# Shaping a nanobody against a DUF6673 protein

The starting design is a 125-residue nanobody that sits against a mostly helical surface of the DUF6673 domain-containing protein from Ethanoligenens harbinense.

Target: MEINGVTLDLDLDDMDKAEQVQKVIEGMQSKIEQVKETDDYVTGGRKVCRIVNDCFNQIFGTGTSEKIFEGMKLTPHIDAFVALGDAIKEQKEQQNAHMQSVCHKYSPNRTERRARKK

Starting design: QVQLVETGGGLVQTGGSLRLSCKASGRTLFYNVRGWFRQAPGKERDFVAKINTHYGSTTYADSVKGRFTISRDNASNMVYLLMNNLKPEDTAVYYCAALHVLSALLSDPDGYDYWGQGTQVTVSS

The two are predicted to dock like this:
């Protein structure tokens, strides 16, 4: 995937990458709660930017957020985070489809299912 | 705390149109993901459509693509669902929901933080 001219290698077939993504996801709910507890726009916005920076650095390596983002600009951080979520979802859907295909190859009901659909 | 109020439900004939409205109030900061869901009697709540109110990007369930349009008016903190070519299968209670922008990595489609009370849509034959 590409963000602000920076190419990022998101490959969830790589178990090291998948593990880092899973750890980020597992920690996200508590970070969301911290932002919810903030009444101040500037303080909340800075927390959002820092959380997004940490996510990209955790997944793609130290220094990644400094390549993608200029300072604490909120809109670019939110955009990149949404794009990351979409990319993760798309890869998980592709992996699930592949696993279903593999399972169908070993399923004793494969021929029966095709006949029924006809 | 966010409050969501749906309006615009009602009874309509097959092939008809209806526009639902969702007004958000309270602490809406960073709750830029707004969704419509629906629940028919005896069934689970189903995703209908969502919009990022900051960019206007939209996602639709396959069952409503081409018939329903989600839109926003940020000045009034409103989200709309325009439903065209309605079918009896669209009969349900429709709920507006709001989700935090940082929840984009969470995969639970029913994990929205705030929900409205719902508005009934009934499509007659």
């Amino acid at each position: 995937m590409e963000i602000n001219g920076v190419t990022l290698d998101l490959d969830l077939d790589d178990m090291d990458k998948a593990e880092q993504v899973q750890k980020v996801i597992e920690g996200m709910q508590s970070k969301i709660e911290q932002v919810k507890e903030t009444d101040d726009y500037v303080t909340g916005g800075r927390k959002v930017c820092r959380i997004v920076n940490d996510c990209f650095n955790q997944i793609f390596g130290t220094g990644t957020s400094e390549k993608i983002f200029e300072g604490m600009k909120l809109t670019p951080h939110i955009d990149a985070f949404v794009a990351l979520g979409d990319a993760i979802k798309e890869q998980k859907e592709q992996q699930n489809a592949h696993m279903q295909s593999v399972c169908h190859k070993y399923s004793p009901n494969r021929t029966e299912r095709r006949a029924r659909k006809k | 705390q966010v409050q969501l109020v749906e309006t615009g439900g009602g009874l309509v004939q097959t092939g008809g149109s209806l526009r639902l409205s969702c007004k958000a109030s309270g602490r809406t900061l960073f709750y830029n993901v707004r969704g419509w869901f629906r629940q028919a009697p005896g069934k689970e709540r189903d995703f209908v459509a969502k919009i990022n109110t900051h960019y206007g990007s939209t996602t639709y369930a396959d069952s409503v693509k081409g018939r329903f349009t989600i839109s926003r008016d940020n000045a009034s903190n409103m989200v709309y669902l325009l439903m065209n070519n309605l079918k009896p299968e669209d009969t349900a209670v429709y709920y507006c929901a709001a989700l935090h922008v940082l929840s984009a990595l969470l995969s639970d489609p029913d994990g929205y933080d705030y929900w409205g009370q719902g508005t009934q849509v009934t499509v007659s034959s």

Numbering runs sequentially along each chain, without an antibody scheme. In the binder's CDR1 loop, F30 nestles among target V35, G44, G45, V48 and L74, while R27 pairs with target D39. CDR2 meets target T75 and D79. CDR3 lays L102, L105 and L106 on a hydrophobic patch around target I32 and F81.

All structures here are computed, and each change's effect is inferred from those predictions rather than measured. Every mutant is made from, and compared with, the best design so far.

## 1. Y55→R/L102→W

Q: Is the binder with Y55→R/L102→W predicted to be weaker or stronger?

A: Much weaker. Binder Y55 touches target T75 and hydrogen-bonds to D79, while binder L102 fits among target I32, V48, I51 and F81. The mutant cannot be placed reliably. Tryptophan may be too bulky for that pocket, but neither change is tested alone.

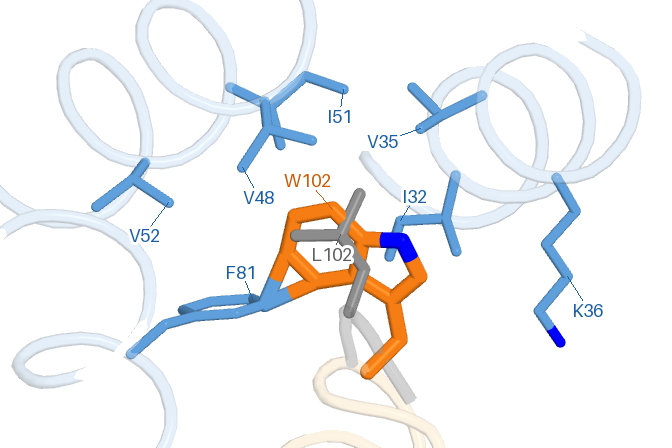
L102→W, with the old side chain gray, the new one orange and target residues, including I32, V48 and F81, blue. Each close-up shows one of several predicted models, with close polar atoms joined by dashes; the discussion ignores those that don't recur across predictions.

## 2. F30→G/L105→F

Q: Does F30→G/L105→F leave predicted binding increased, decreased or unchanged?

A: Decreased. Glycine removes the ring that lies against target G44 and G45, and phenylalanine replaces a leucine touching target F81 and L84. The new arrangement is uncertain, though losing the ring's hydrophobic surface is a plausible cost.

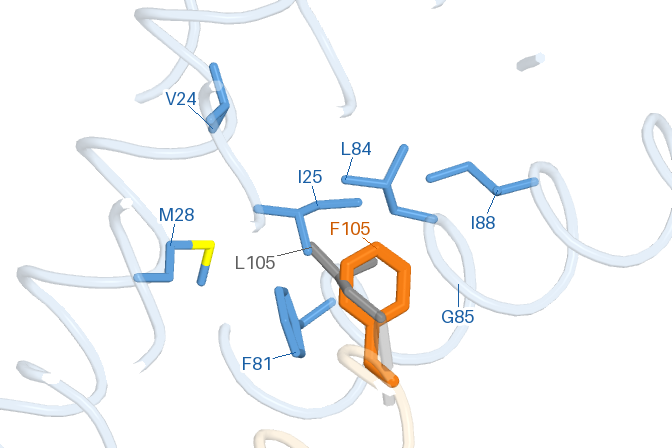
L105→F beside target F81, L84 and I88.

## 3. S103→R/L106→S

Q: What is the net effect on binding of S103→R/L106→S?

A: A predicted gain, and both changes are carried forward. Binder S103 only grazes target I32, whereas arginine rests against it and hydrogen-bonds to target Q29. Its long stem and polar tip may suit this edge of the hydrophobic patch. The gain comes even though binder position 106 gives up target M28 and I32.

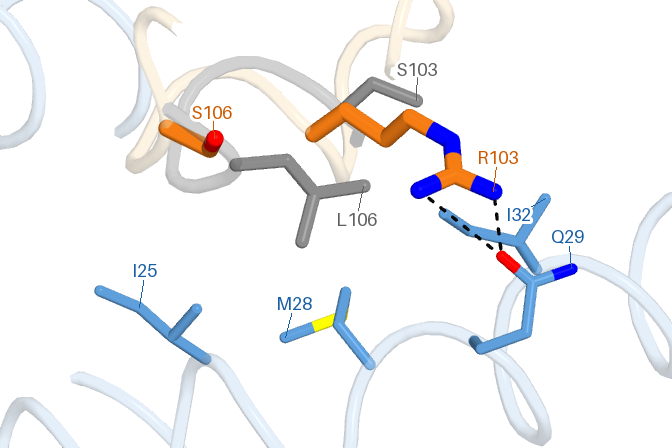
S103→R/L106→S with target I25, M28, Q29 and I32.

## 4. H100→F/L105→F

Q: What would you expect H100→F/L105→F to do to binding, if anything?

A: It is expected to weaken it. Binder F100 keeps histidine's contact with target I32 and adds V35 and K36. However, binder L105 now reaches target I25, F81, L84 and I88, and its replacement meets only F81 and G85. Binder R103 and A104 also lose packing, suggesting that the larger rings unsettle CDR3.

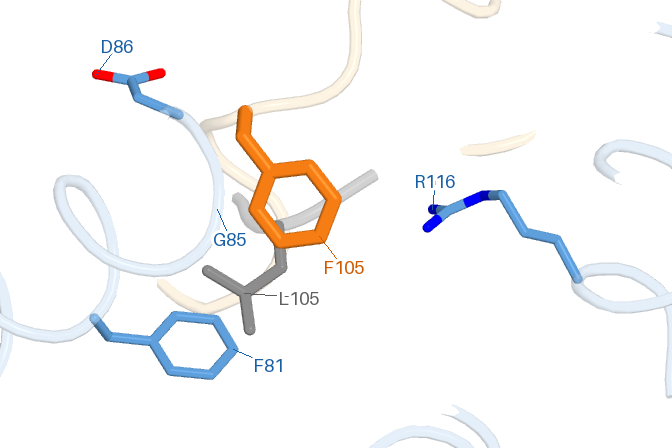
L105→F near target F81 and G85, with the old binder laid onto the new pose.

## 5. R103→E/L105→F

Q: Weaker or stronger: the binder with R103→E/L105→F?

A: Weaker, by prediction. Binder E103 loses the hydrogen bond to target Q29 and forms a salt bridge with K36, but lies near the target's like-charged E33. Binder F105 again misses target L84 and I88. Repulsion, poorer packing or both could be responsible.

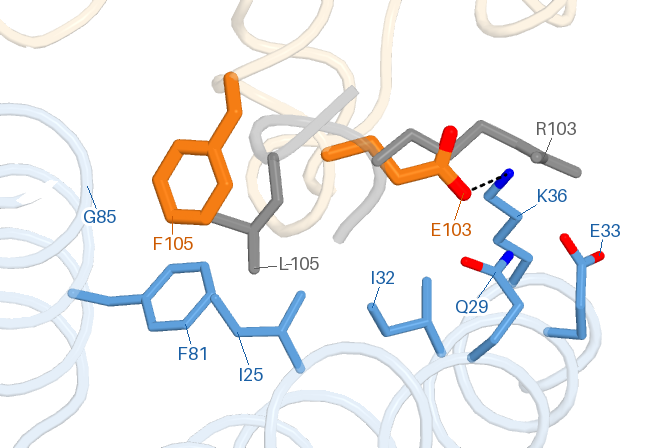
R103→E/L105→F near target E33, K36 and F81, with the old binder laid onto the new pose.

## 6. H100→Q/L105→S

Q: Is modelled binding increased, decreased or unchanged by H100→Q/L105→S?

A: Greatly decreased. Binder H100 leans on target I32, and binder L105 covers the patch around target F81. No dependable complex emerges for the mutant. A small, polar serine is probably a poor substitute on that greasy surface, though glutamine may contribute.

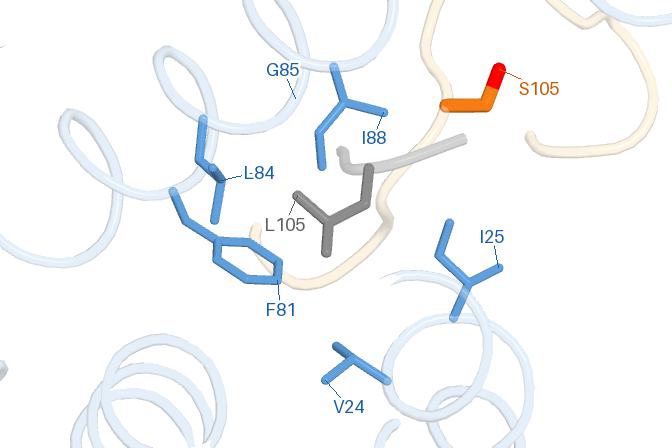
L105→S near target F81, L84 and I88, with the mutant laid onto the earlier pose.

## 7. F30→W/R103→I

Q: What net effect follows from F30→W/R103→I?

A: A large predicted loss, with the binder's position unresolved. Tryptophan may overfill the phenylalanine's seat against target G44 and G45, and isoleucine's side chain cannot reproduce arginine's hydrogen bond to target Q29.

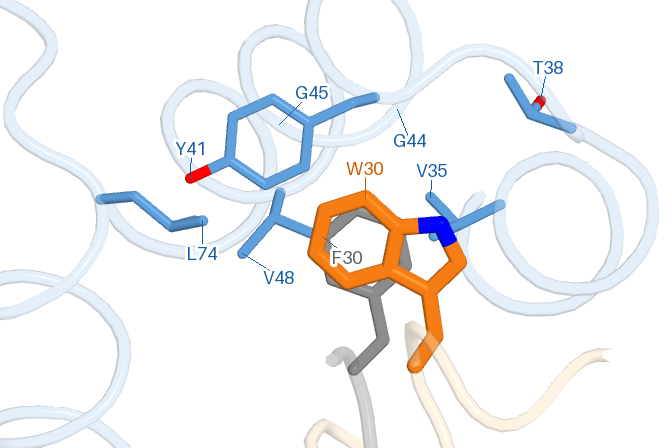
F30→W among target V35, G44, G45 and V48.

## 8. R103→V/P109→Q

Q: What should R103→V/P109→Q do to binding strength?

A: The prediction is a sharp weakening, without a trustworthy pose. Valine lacks the reach and polar tip that arginine offers target I32 and Q29. Binder P109 has no consistent target contact, but replacing a rigid proline could alter the loop's shape.

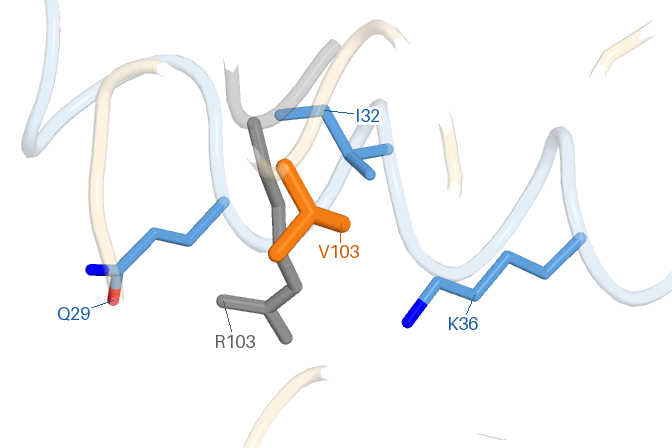
R103→V beside target Q29, I32 and K36.

## 9. Y55→E/L105→S

Q: Does Y55→E/L105→S give a weaker or stronger binder?

A: A weaker one in the prediction. The binder shifts, position 55 leaves target D79, and position 105 leaves the patch around target F81. Neither new side chain finds a lasting partner. Glutamate may be repelled by the aspartate, and serine offers little hydrophobic surface.

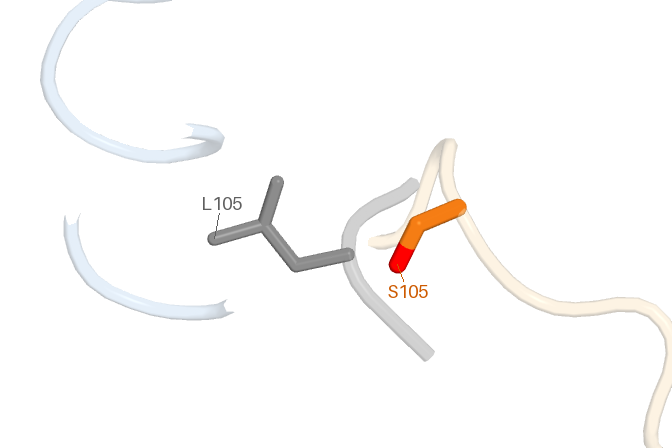
L105→S, with the old binder laid onto the new pose and no target residue close enough to draw.

## 10. L29→Q/R103→F

Q: How would you classify binding after L29→Q/R103→F: increased, decreased or unchanged?

A: Computed binding is greatly decreased, and the new contacts are too uncertain to read. Glutamine may suit target Y41 less well than leucine does, while the phenylalanine ring cannot supply arginine's hydrogen bond to target Q29.

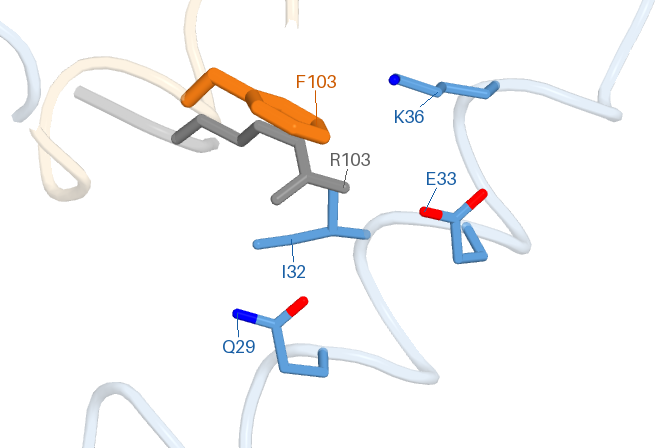
R103→F with target Q29, I32, E33 and K36.

## 11. L102→M/R103→I

Q: What is the net result of L102→M/R103→I?

A: A large loss in predicted binding, with no clear docking arrangement. Flexible methionine may fit the pocket at target V48 and I51 less snugly than leucine. This is also another unfavorable mutant lacking binder R103, which suggests that its contacts with target Q29 and I32 matter.

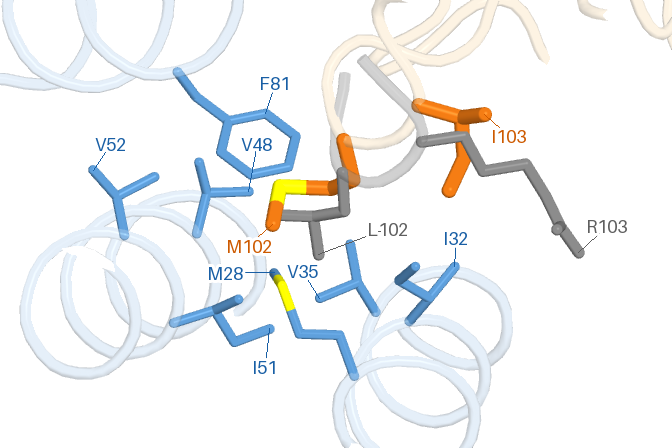
L102→M/R103→I near target M28, I32, V48 and F81.

## 12. R27→Y/F30→I

Q: What, if anything, would R27→Y/F30→I do to binding?

A: Weaken it, according to the prediction. Binder position 27 trades a salt bridge with target D39 and a hydrogen bond to the T38 backbone for contact with Y41. Binder I30 merely brushes target V35 and V48, and the pose shifts. A branched side chain may cover this glycine-lined surface less well than a flat ring.

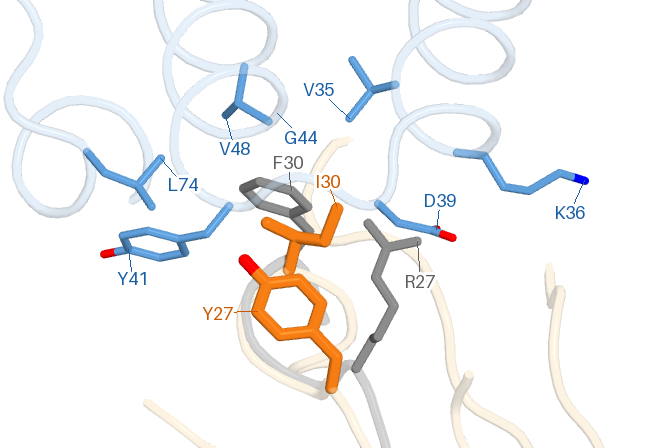
R27→Y/F30→I with target V35, D39, Y41 and V48.

## 13. R27→H/L102→F

Q: Is the R27→H/L102→F mutant predicted to be weaker or stronger?

A: Neither: it fares about the same and is not kept. Binder H27 retains the hydrogen bond to target T38 but loses the D39 salt bridge, and binder D113 loses its bridge to target K36. Binder F102 keeps leucine's partners and adds target K31 and V52. Extra packing may offset the lost charge pairs.

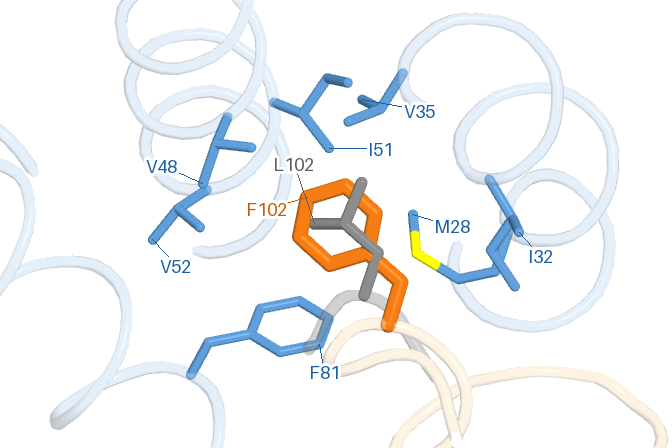
L102→F among target I32, V48, I51, V52 and F81.

## 14. H54→Y/A104→S

Q: With H54→Y/A104→S, is expected binding increased, decreased or unchanged?

A: Decreased. Binder H54 hydrogen-bonds to target T75, whereas tyrosine only skims T75 and D79. Binder A104 sits against target F81 and V82, whereas serine hardly meets F81. Its hydroxyl may be ill suited to these nonpolar neighbors, although either change could explain the loss.

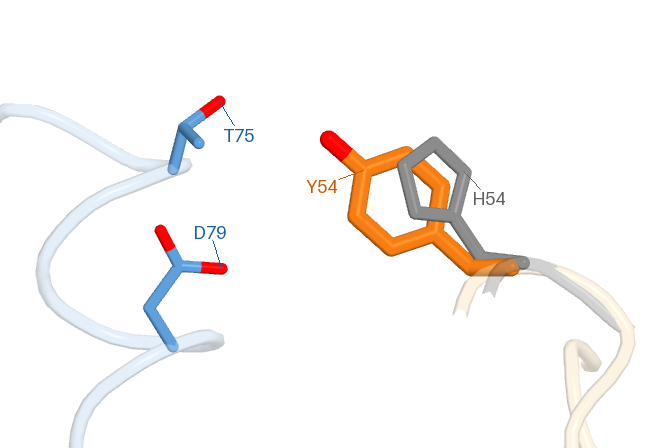
H54→Y near target T75 and D79, with the old binder laid onto the new pose.

## 15. F30→H/N52→F

Q: What is the net effect of moving to F30→H/N52→F?

A: A predicted loss, with the pose left in doubt. Histidine is more polar than phenylalanine and may suit target V35, V48 and L74 poorly. Binder N52 has no regular target partner beforehand, so contacts do not explain its part.

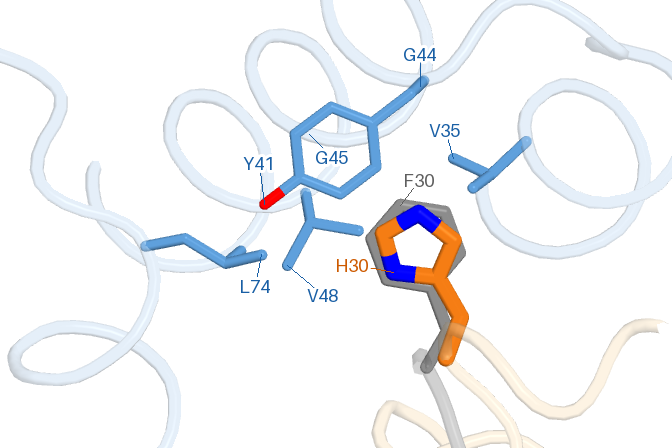
F30→H among target V35, G44, G45, V48 and L74.

## 16. L29→F/Y55→R

Q: What would you expect L29→F/Y55→R to do to binding strength?

A: It is predicted to strengthen it greatly, and both changes are kept. Binder F29 preserves the contact with target Y41, now between aromatic residues. Binder R55 adds a salt bridge to target D79, which tyrosine only rests against. Elsewhere, binder F30 gains target Y41, binder Y31 hydrogen-bonds to target K36, and binder V33 meets target V82. Credit cannot be divided, but the result suggests that L102→W was the liability in mutant 1, albeit in a different background.

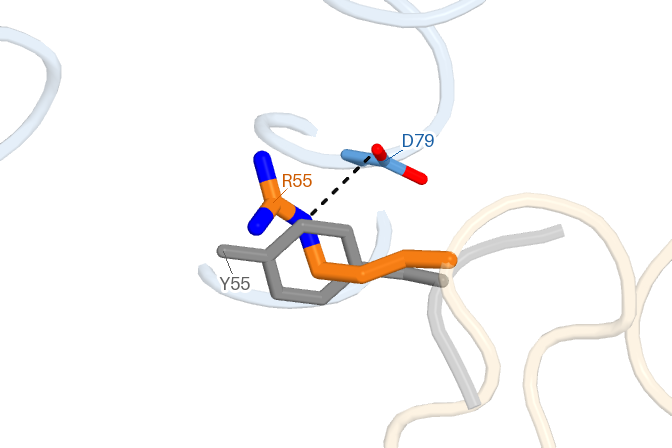
Y55→R beside target D79.

## What this target wants

The best design overall carries L29→F/Y55→R/S103→R/L106→S. It is predicted to bind far better than the start, with moderate confidence in its modelled interface.

Final design: QVQLVETGGGLVQTGGSLRLSCKASGRTFFYNVRGWFRQAPGKERDFVAKINTHRGSTTYADSVKGRFTISRDNASNMVYLLMNNLKPEDTAVYYCAALHVLRALSSDPDGYDYWGQGTQVTVSS

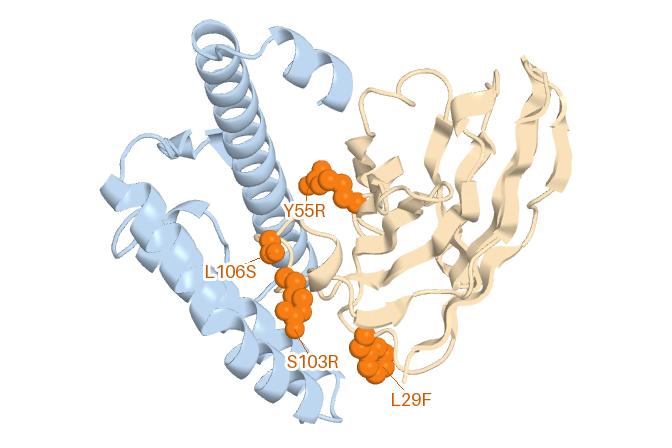
The final complex, with the target pale blue, the binder pale orange and side chains that differ from the start as orange spheres.

The predictions favor a hydrophobic core on the binder: phenylalanine at 30 against target G44 and G45, leucine (or perhaps phenylalanine) at 102 beside target V48 and I51, and alanine at 104 and leucine at 105 against target F81. Around it, they favor phenylalanine at 29 beside target Y41, histidine at 54 near target T75, and arginines at 27, 55 and 103 facing target D39, D79 and Q29, respectively.

They disfavor mutants that replace binder F30 or R103, or that put tryptophan at 102, serine or phenylalanine at 105, or glutamate opposite target D79. Because every change comes paired with another, these preferences for individual positions remain inferences.